# Side-chain choices in a minibinder against a Nonomuraea CATRA-associated protein

The target is a CATRA-Associated Small Protein domain-containing protein from Nonomuraea, and the sequence here may be just one domain of it. The site combines a helical face with adjoining loops, both rich in arginine.

Target sequence: MDRARAVTILRAISGYQLSEGRWARVDRALRALEEAARSGDQRAAALAVRDLDLVGPVRLRNRHGDPPRRPIPEETRERLNRLVVEFEEREPAEDG

Starting minibinder, 94 residues: SETLAELIYREYERAGGYIDIDDIVYAAFKYKEANGITKIEEMSASFIKNAVKAVVRRIAEESDDEDVEYDEEDAEDDAEGAYNFFIYLWRLTQ

Structure prediction before any mutation:
Amino acid sequence: MDRARAVTILRAISGYQLSEGRWARVDRALRALEEAARSGDQRAAALAVRDLDLVGPVRLRNRHGDPPRRPIPEETRERLNRLVVEFEEREPAEDG
Amino acid sequence: SETLAELIYREYERAGGYIDIDDIVYAAFKYKEANGITKIEEMSASFIKNAVKAVVRRIAEESDDEDVEYDEEDAEDDAEGAYNFFIYLWRLTQ
Repeated sequence: MDRARAVTILRAISGYQLSEGRWARVDRALRALEEAARSGDQRAAALAVRDLDLVGPVRLRNRHGDPPRRPIPEETRERLNRLVVEFEEREPAEDG
Repeated sequence: SETLAELIYREYERAGGYIDIDDIVYAAFKYKEANGITKIEEMSASFIKNAVKAVVRRIAEESDDEDVEYDEEDAEDDAEGAYNFFIYLWRLTQ
């Protein structure tokens, strides 16, 4: 899993305005990424980063109306920030 | 097991009544994973397009709002964009 790419994606997400459903998707992916990092499961980490990449700002407006968007929930921001710090602190120093 | 159209429709409902390319791609990955699909050919552009068009038809049948339309031409464009992004991400995460 490319840690620098993951940090770039995480930082972009912190500034998004998303629907409640999209934030739930983000939070699930962040939890999966935390678990993958803890267990050293590189494949699971890559899939979690993929899911995070899928909340990007590309939108097609639905003729039935747009759902309300909101900034990142506090709990989700805290989880995101922990991951950014962890990935930046552990950046290749353990390559040994 | 759920069809791709059912998964896309579920994301439409979760989003509060809209479809986004990212939602189509997300649903495609969940479908792929749930069905153990490992060959790109099984997730063809036509397969994704037909699923998106089925969702659009269902939405149109459920709605009487003539001021807001998302037609099959829009669906075809979104499905093409979704397929291209899906393949890109699939290859990136190999």

Every structure and binding effect described here is a computational prediction, not a measurement. Each mutant is made from the running best and compared with it, beginning with the starting design.

## 1. Mutant D20L

Binder Asp20 sits in the loop before helix 2, where it lies against target Arg22 and forms a salt bridge with it. D20L is evaluated for its effect on binding, and the predicted call is unfavorable.

The mutant has no reliable placement on the target, so its contacts cannot be read. Leucine is similar in size to aspartate but uncharged, which makes the lost pairing with Arg22 the likely cost. Asp20 stays.

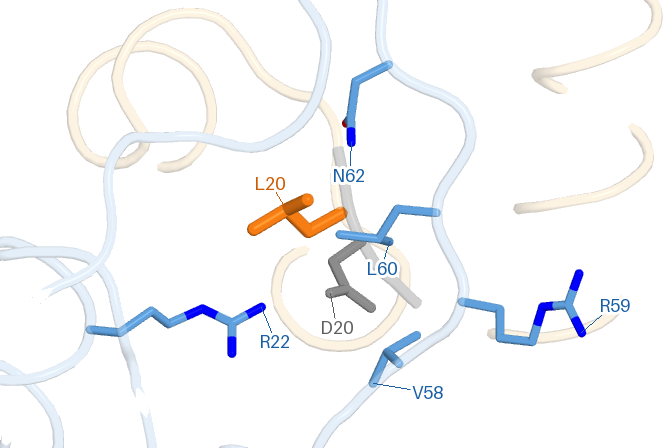
D20L is shown with the old side chain in gray, the new one in orange, and target residues including Arg22, Val58 and Asn62 in blue. The close-ups each come from a single predicted structure, whose polar contacts are dashed; some don't hold up in repeat predictions, and the text doesn't count them.

## 2. Mutant A15L, Y26E

Binder Ala15 in helix 1 has no consistent target contact, while Tyr26 in helix 2 rests against target Arg25, Asp51 and Leu54. If A15L and Y26E are engineered into this binder, the target is predicted to find it a much looser partner.

No dependable complex emerges. Losing the tyrosine is the more obvious suspect, given its contacts, but this pair alone cannot assign the blame. Neither substitution is kept.

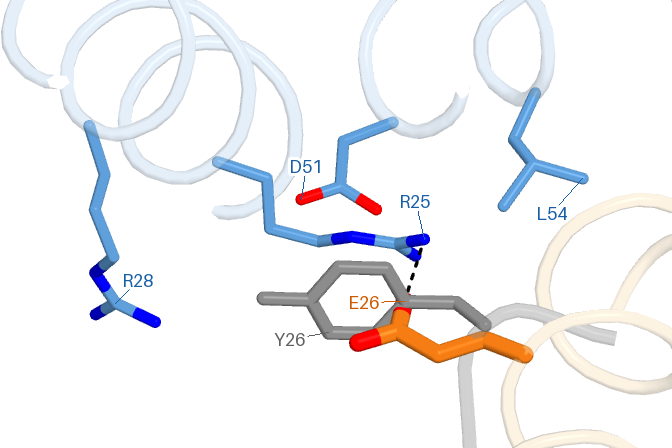
The Y26E substitution of this pair appears with target Arg25, Arg28, Asp51 and Leu54.

## 3. Mutant Y26E

Here Y26E comes alone, replacing the binder ring that spans target Arg25, Asp51 and Leu54. It greatly weakens predicted binding.

The binding mode is again uncertain, and this substitution is enough to do the damage without A15L. Glutamate might seem a good match for an arginine-rich site, but it probably leaves Leu54 uncovered and puts negative charge near Asp51. The running best keeps Tyr26.

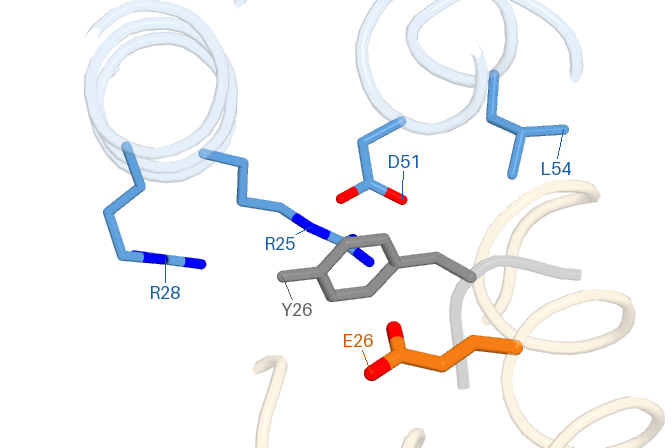
Y26E is shown among target Arg25, Arg28, Asp51 and Leu54.

## 4. Mutant I59S

Binder Ile59 belongs to helix 3 and makes no lasting contact with the target. When I59S is evaluated for its effect on binding, the computed call is neutral.

Serine does not engage the target either, which probably explains why such a large change in chemistry matters so little. That says little about its effect on the binder's own stability. The substitution is not carried forward.

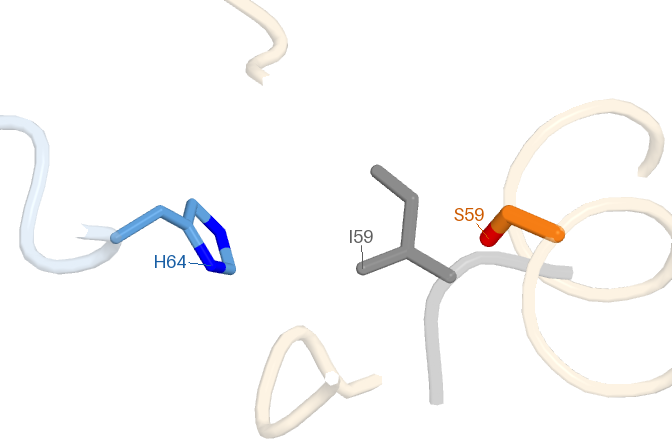
I59S is shown with target His64.

## 5. Mutant E11K

Binder Glu11, in helix 1, forms a salt bridge with target Arg25. With E11K built in, the target is expected to find the binder a far looser partner.

The mutant cannot be positioned with confidence. Reversing the charge presumably turns attraction to Arg25 into repulsion, on a surface that is already strongly positive. Glu11 is retained.

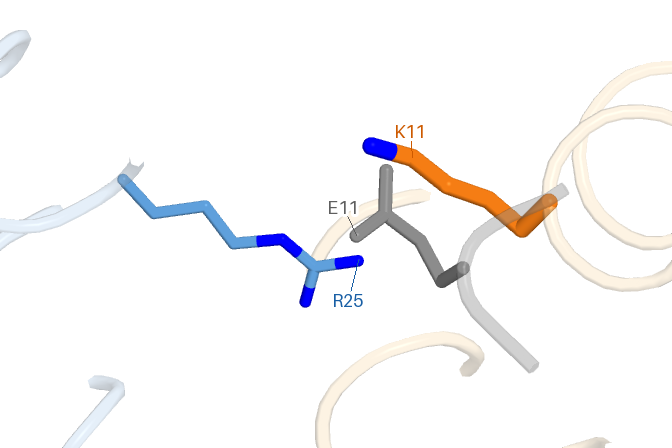
E11K appears beside target Arg25.

## 6. Mutant E33D, D78L

Binder Glu33 in helix 2 pairs with target Arg50, whereas Asp78 in helix 4 has no regular partner on the target at this stage. Together, E33D and D78L sharply weaken modelled binding.

There is no trustworthy arrangement to inspect. Aspartate keeps the charge at position 33 but is a methylene shorter and may not reach Arg50, while D78L removes negative charge from a binder facing many arginines. Either or both could be responsible, and both are dropped.

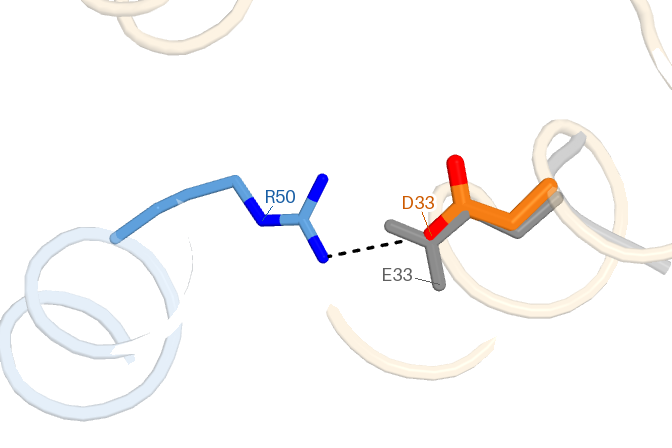
E33D is drawn with target Arg50.

## 7. Mutant D23K

Binder Asp23, early in helix 2, makes salt bridges to target Arg22 and Arg25. D23K is assessed for binding, and the prediction is strongly unfavorable.

No convincing bound geometry results. A carboxylate suits the space between these arginines, and lysine would likely be repelled by both, much as with E11K. The starting design remains the running best.

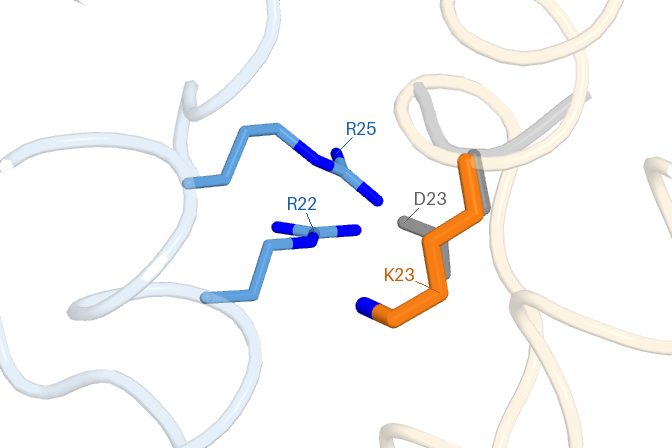
D23K is overlaid on the earlier design's pose, next to target Arg22 and Arg25.

## 8. Mutant A15R, D22M

Binder Ala15 has no settled contact, and Asp22 in helix 2 lies against target Arg22 and Leu54. If A15R and D22M go in together, the target is predicted to find a much looser partner.

The complex is too uncertain to give new contacts. Arginine adds positive charge near a positive surface, and methionine may be too long or too nonpolar for the spot that aspartate occupies. These effects cannot be separated here, and the pair is discarded.

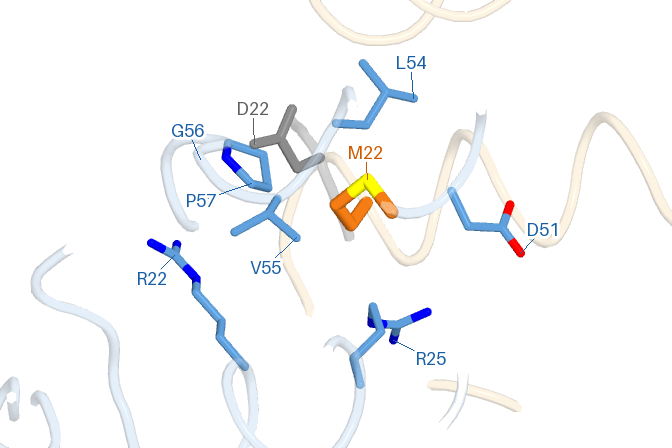
D22M is shown with nearby target residues including Arg22, Leu54, Val55 and Gly56.

## 9. Mutant A15N, D22N

The same binder positions both become asparagine: Ala15, with no stable contact, and Asp22, which touches target Arg22 and Leu54. A15N with D22N strengthens predicted binding.

Binder Asn22 stays against Leu54 and hydrogen-bonds to the backbone of target Leu54 and Gly56. Asn15 only grazes target Ser19, Arg22 and Pro67, and farther away binder Thr93 gains a backbone hydrogen bond with target Arg43.

An amide can donate hydrogen bonds to backbone carbonyls, which a charged aspartate cannot. That is a plausible source of the gain, although neither substitution is tested alone. This mutant becomes the running best.

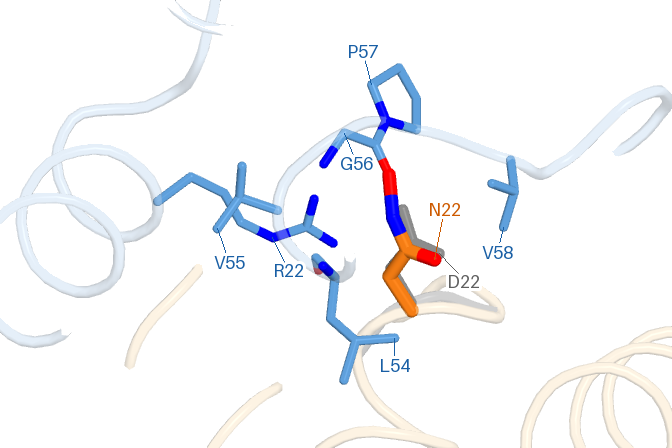
D22N is shown with target Arg22 and the stretch from Leu54 to Val58.

## 10. Mutant K30S

Binder Lys30 in helix 2 forms a salt bridge with target Asp51 but also sits near the positive charge of target Arg50. K30S is evaluated for binding, and the predicted call is neutral.

Ser30 has no persistent contact. Elsewhere, binder Asp20 meets target Val58, and binder Asp78 pairs with target Arg61. Removing an attraction and a repulsion together may roughly cancel out. The running best keeps Lys30.

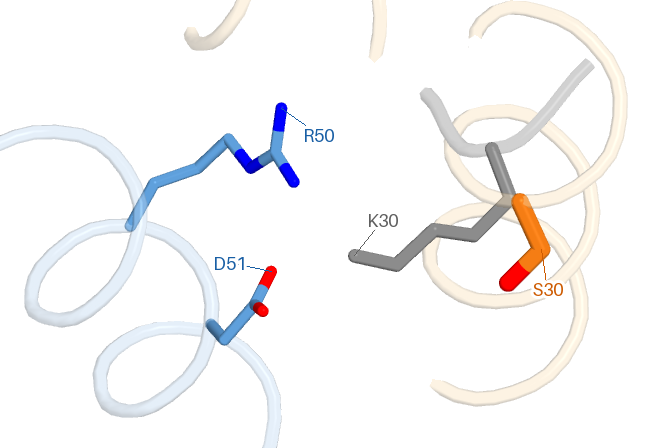
K30S appears with target Arg50 and Asp51.

## 11. Mutant R14N

Binder Arg14 in helix 1 lies close to another positive side chain, target Arg28. If R14N is engineered in, the target is expected to find the binder a tighter partner.

Asn14 merely brushes target Gly21, so relief of charge repulsion seems a better explanation than any new contact. R14N is carried forward.

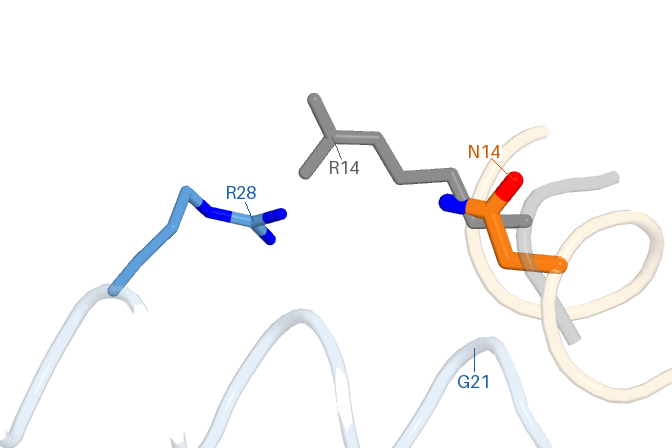
R14N is drawn with target Gly21 and Arg28.

## 12. Mutant V25L, L89I

Binder Val25 in helix 2 touches target Leu54, and Leu89 in helix 4 leans on target Arg50 and Leu54. V25L with L89I greatly weakens computed binding.

The mutant has no well-defined position on the target. Both substitutions look conservative, but one adds bulk and the other moves a branch next to the backbone. The fit around Leu54 may therefore depend on shape as well as hydrophobicity, though which change matters is unresolved. Neither is kept.

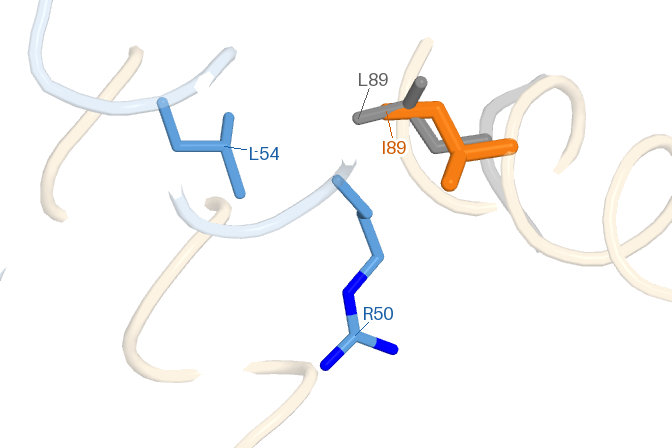
L89I is superimposed on the earlier design's pose, with target Arg50 and Leu54.

## 13. Mutant D74L, G81E

Both positions are in binder helix 4, where Asp74 makes glancing contact with target Arg61 and Gly81 has no sustained contact. D74L and G81E are evaluated together, and the predicted call is favorable.

Leu74 still only skims Arg61, and Glu81 has no steady partner in this model, so the contacts do not explain the gain. Replacing glycine may stabilize the helix, but that is conjecture. Both substitutions enter the running best.

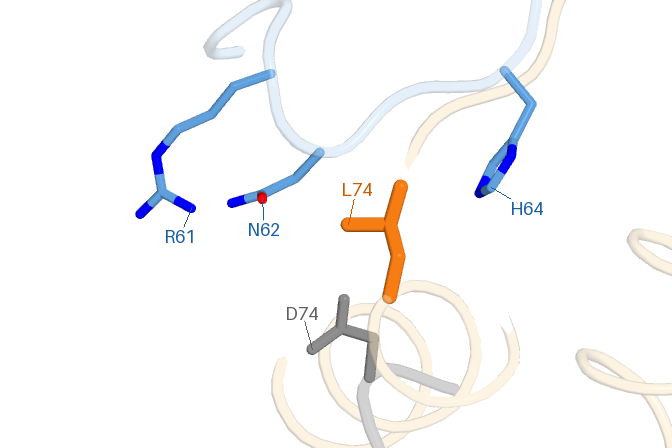
D74L is shown with target Arg61, Asn62 and His64.

## 14. Mutant F85R

Binder Phe85 in helix 4 rests on target Leu54. With F85R in place, the target is predicted to find a tighter partner.

Arg85 forms a salt bridge with target Asp53 and hydrogen-bonds to its backbone. Along the target loop, binder Tyr18 now meets Pro68, while binder Ile21 touches Asn62 and binder Asp78 hydrogen-bonds to it. Positive charge probably works here because it has an acidic partner within reach, whatever the charge of the wider site. F85R is carried forward.

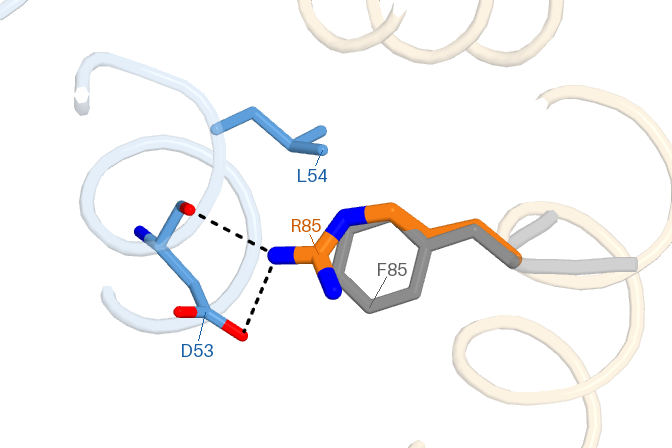
F85R appears alongside target Asp53 and Leu54.

## 15. Mutant V25Y, Y26W

Binder Val25 contacts target Leu54, and its neighbor Tyr26 covers target Arg25, Asp51 and Leu54. V25Y with Y26W severely weakens predicted binding.

No credible docked structure is obtained. Both side chains grow, so crowding around Leu54 is a reasonable guess, although either could be the main cause. The running best is unchanged.

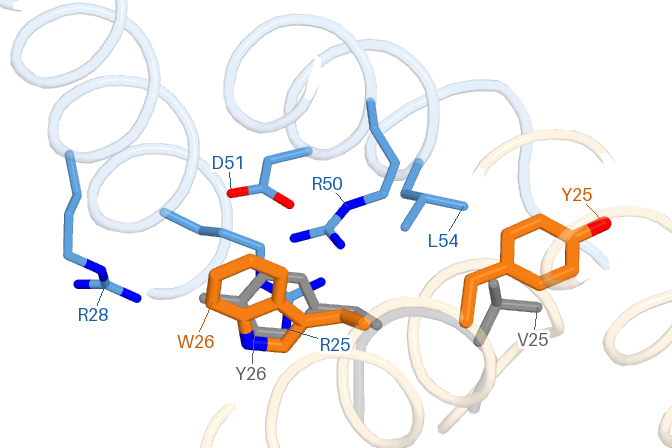
Y26W and V25Y are shown with target Arg25, Arg28, Arg50, Asp51 and Leu54.

## 16. Mutant V56L

In the running best, binder Val56 in helix 3 sits against target His64. V56L is assessed for binding, and the computed call is neutral.

Leu56 keeps that contact. Binder Asp20 and Ile21 gain hydrogen bonds to the backbone of target Val58, but binder Ile19 loses its backbone bond to His64, and binder Tyr18 and Asp20 lose touch with target Gly65 and Arg63, respectively. The loop contacts appear to be traded without net benefit, and Val56 stays.

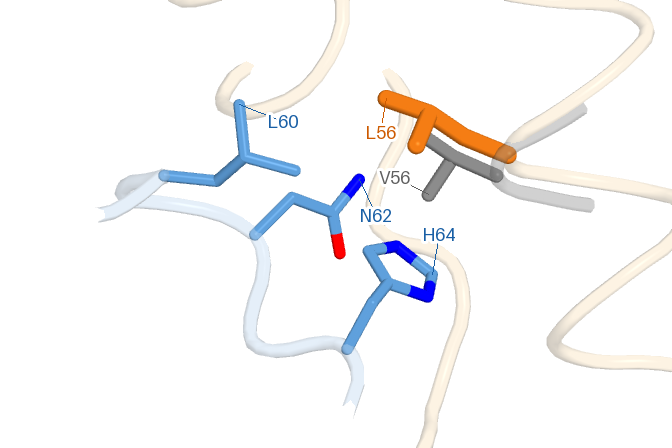
V56L is drawn with target Leu60, Asn62 and His64.

## 17. Mutant N14R

Binder Asn14 lightly touches target Gly21, and N14R restores the starting residue. If it is engineered back in, the target is expected to find an essentially unchanged partner.

Arg14 again approaches target Arg28, and binder Leu74 loses a contact it has by now made with target His64. Given mutant 11, a penalty would be natural, and the contacts do not explain its absence. Any cost of this repulsion seems to depend on the rest of the interface. Asn14 remains.

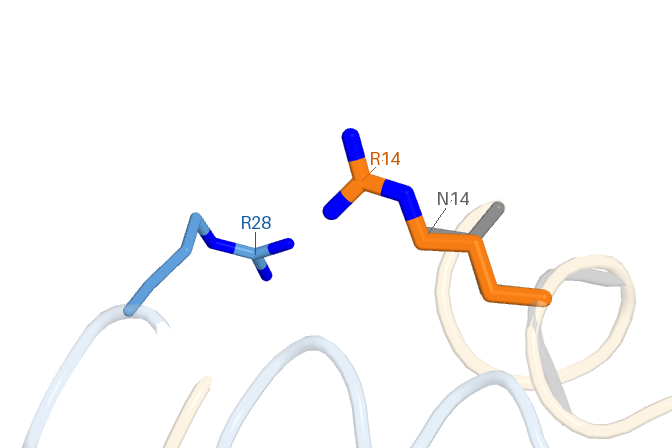
N14R is shown near target Arg28.

## 18. Mutant L74D

Binder Leu74 lies against target His64, and L74D returns it to aspartate while keeping Glu81. This leaves predicted binding about the same.

Asp74 rests on target Arg61 instead, so each side chain seems able to find a neighbor. The result hints that G81E contributes more to mutant 13 than D74L does, though the background now differs. The running best keeps Leu74.

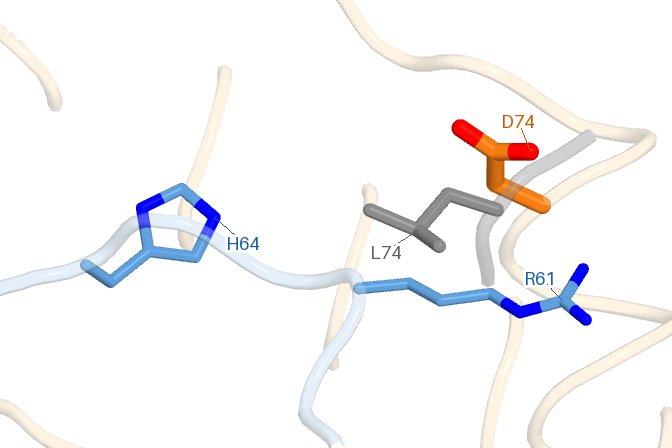
L74D appears with target Arg61 and His64.

## 19. Mutant R85N, L89Y

Binder Arg85 holds the side chain and backbone of target Asp53, while Leu89 touches target Arg50 and Leu54. R85N and L89Y are evaluated as a pair, and the predicted call is neutral.

Asn85 makes no lasting contact, but Tyr89 lies against Arg50, Asp53 and Leu54 and hydrogen-bonds to Asp53. Binder Thr93 picks up target Leu47, while binder Tyr18, Phe29 and Leu74 part from target Pro68, Leu54 and His64, respectively. Tyrosine may compensate for the lost arginine by taking over Asp53. The pair is not adopted.

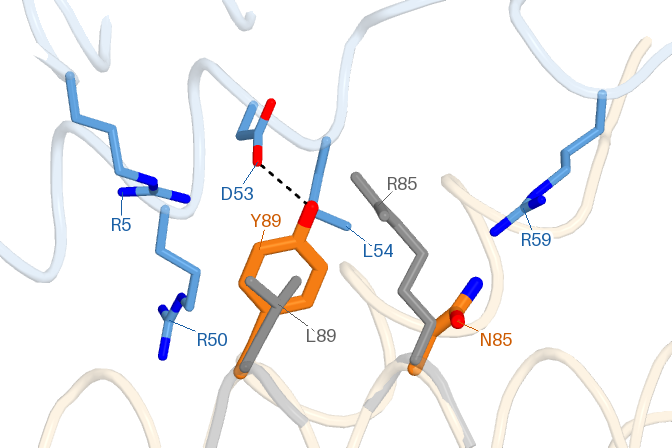
L89Y and R85N are shown with target residues including Arg50, Asp53 and Leu54.

## The overall best and what the target wants

The best design is mutant 14, which carries R14N, A15N, D22N, D74L, G81E and F85R. It ranks far above the start in predicted binding, and its interface is modelled with confidence.

Final sequence: SETLAELIYREYENNGGYIDINDIVYAAFKYKEANGITKIEEMSASFIKNAVKAVVRRIAEESDDEDVEYDEELAEDDAEEAYNRFIYLWRLTQ

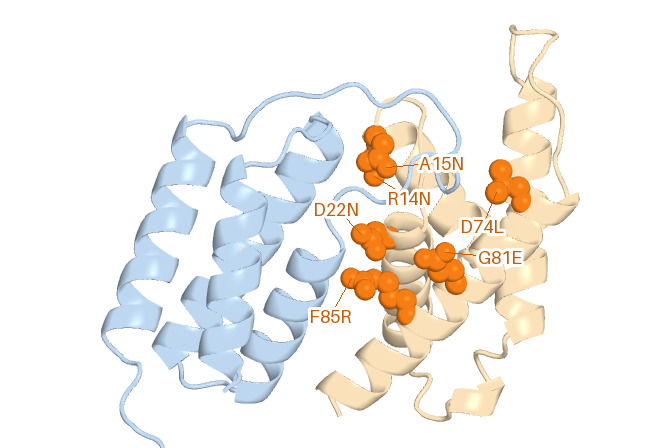
The whole final complex shows the target in pale blue and the binder in pale orange, with side chains that differ from the start as orange spheres.

The predictions favor acidic side chains at binder positions 11, 20 and 23, facing target Arg22 and Arg25. They also favor a closely fitted nonpolar patch around target Leu54, made of binder Val25, Tyr26, Phe29 and Leu89, with the clearest evidence for Tyr26. Binder Glu33 pairs with target Arg50 beside this patch, although its contribution is never isolated.

Around that core, the models prefer asparagines at binder positions 15 and 22, taken together, which in the final complex hydrogen-bond to target Ser19 and the Gly56 backbone. They also prefer a partner for target Asp53, either binder Arg85 or perhaps Tyr89. Along the target loop, binder Tyr18 to Ile21 and Asp78 supply further contacts, and Glu81 reaches target Arg59 in the final model. Binder positions 30, 56, 59 and 74 tolerate the alternatives tried, and a neutral residue at 14 helps in one background but makes little difference in another.

The predictions argue against lysine at binder position 11 or 23, leucine in place of Asp20, and glutamate in place of Tyr26. They also suggest caution about enlarging positions 25 and 26 or reshaping the patch over target Leu54, where even a conservative-looking pair of substitutions carries a large predicted cost.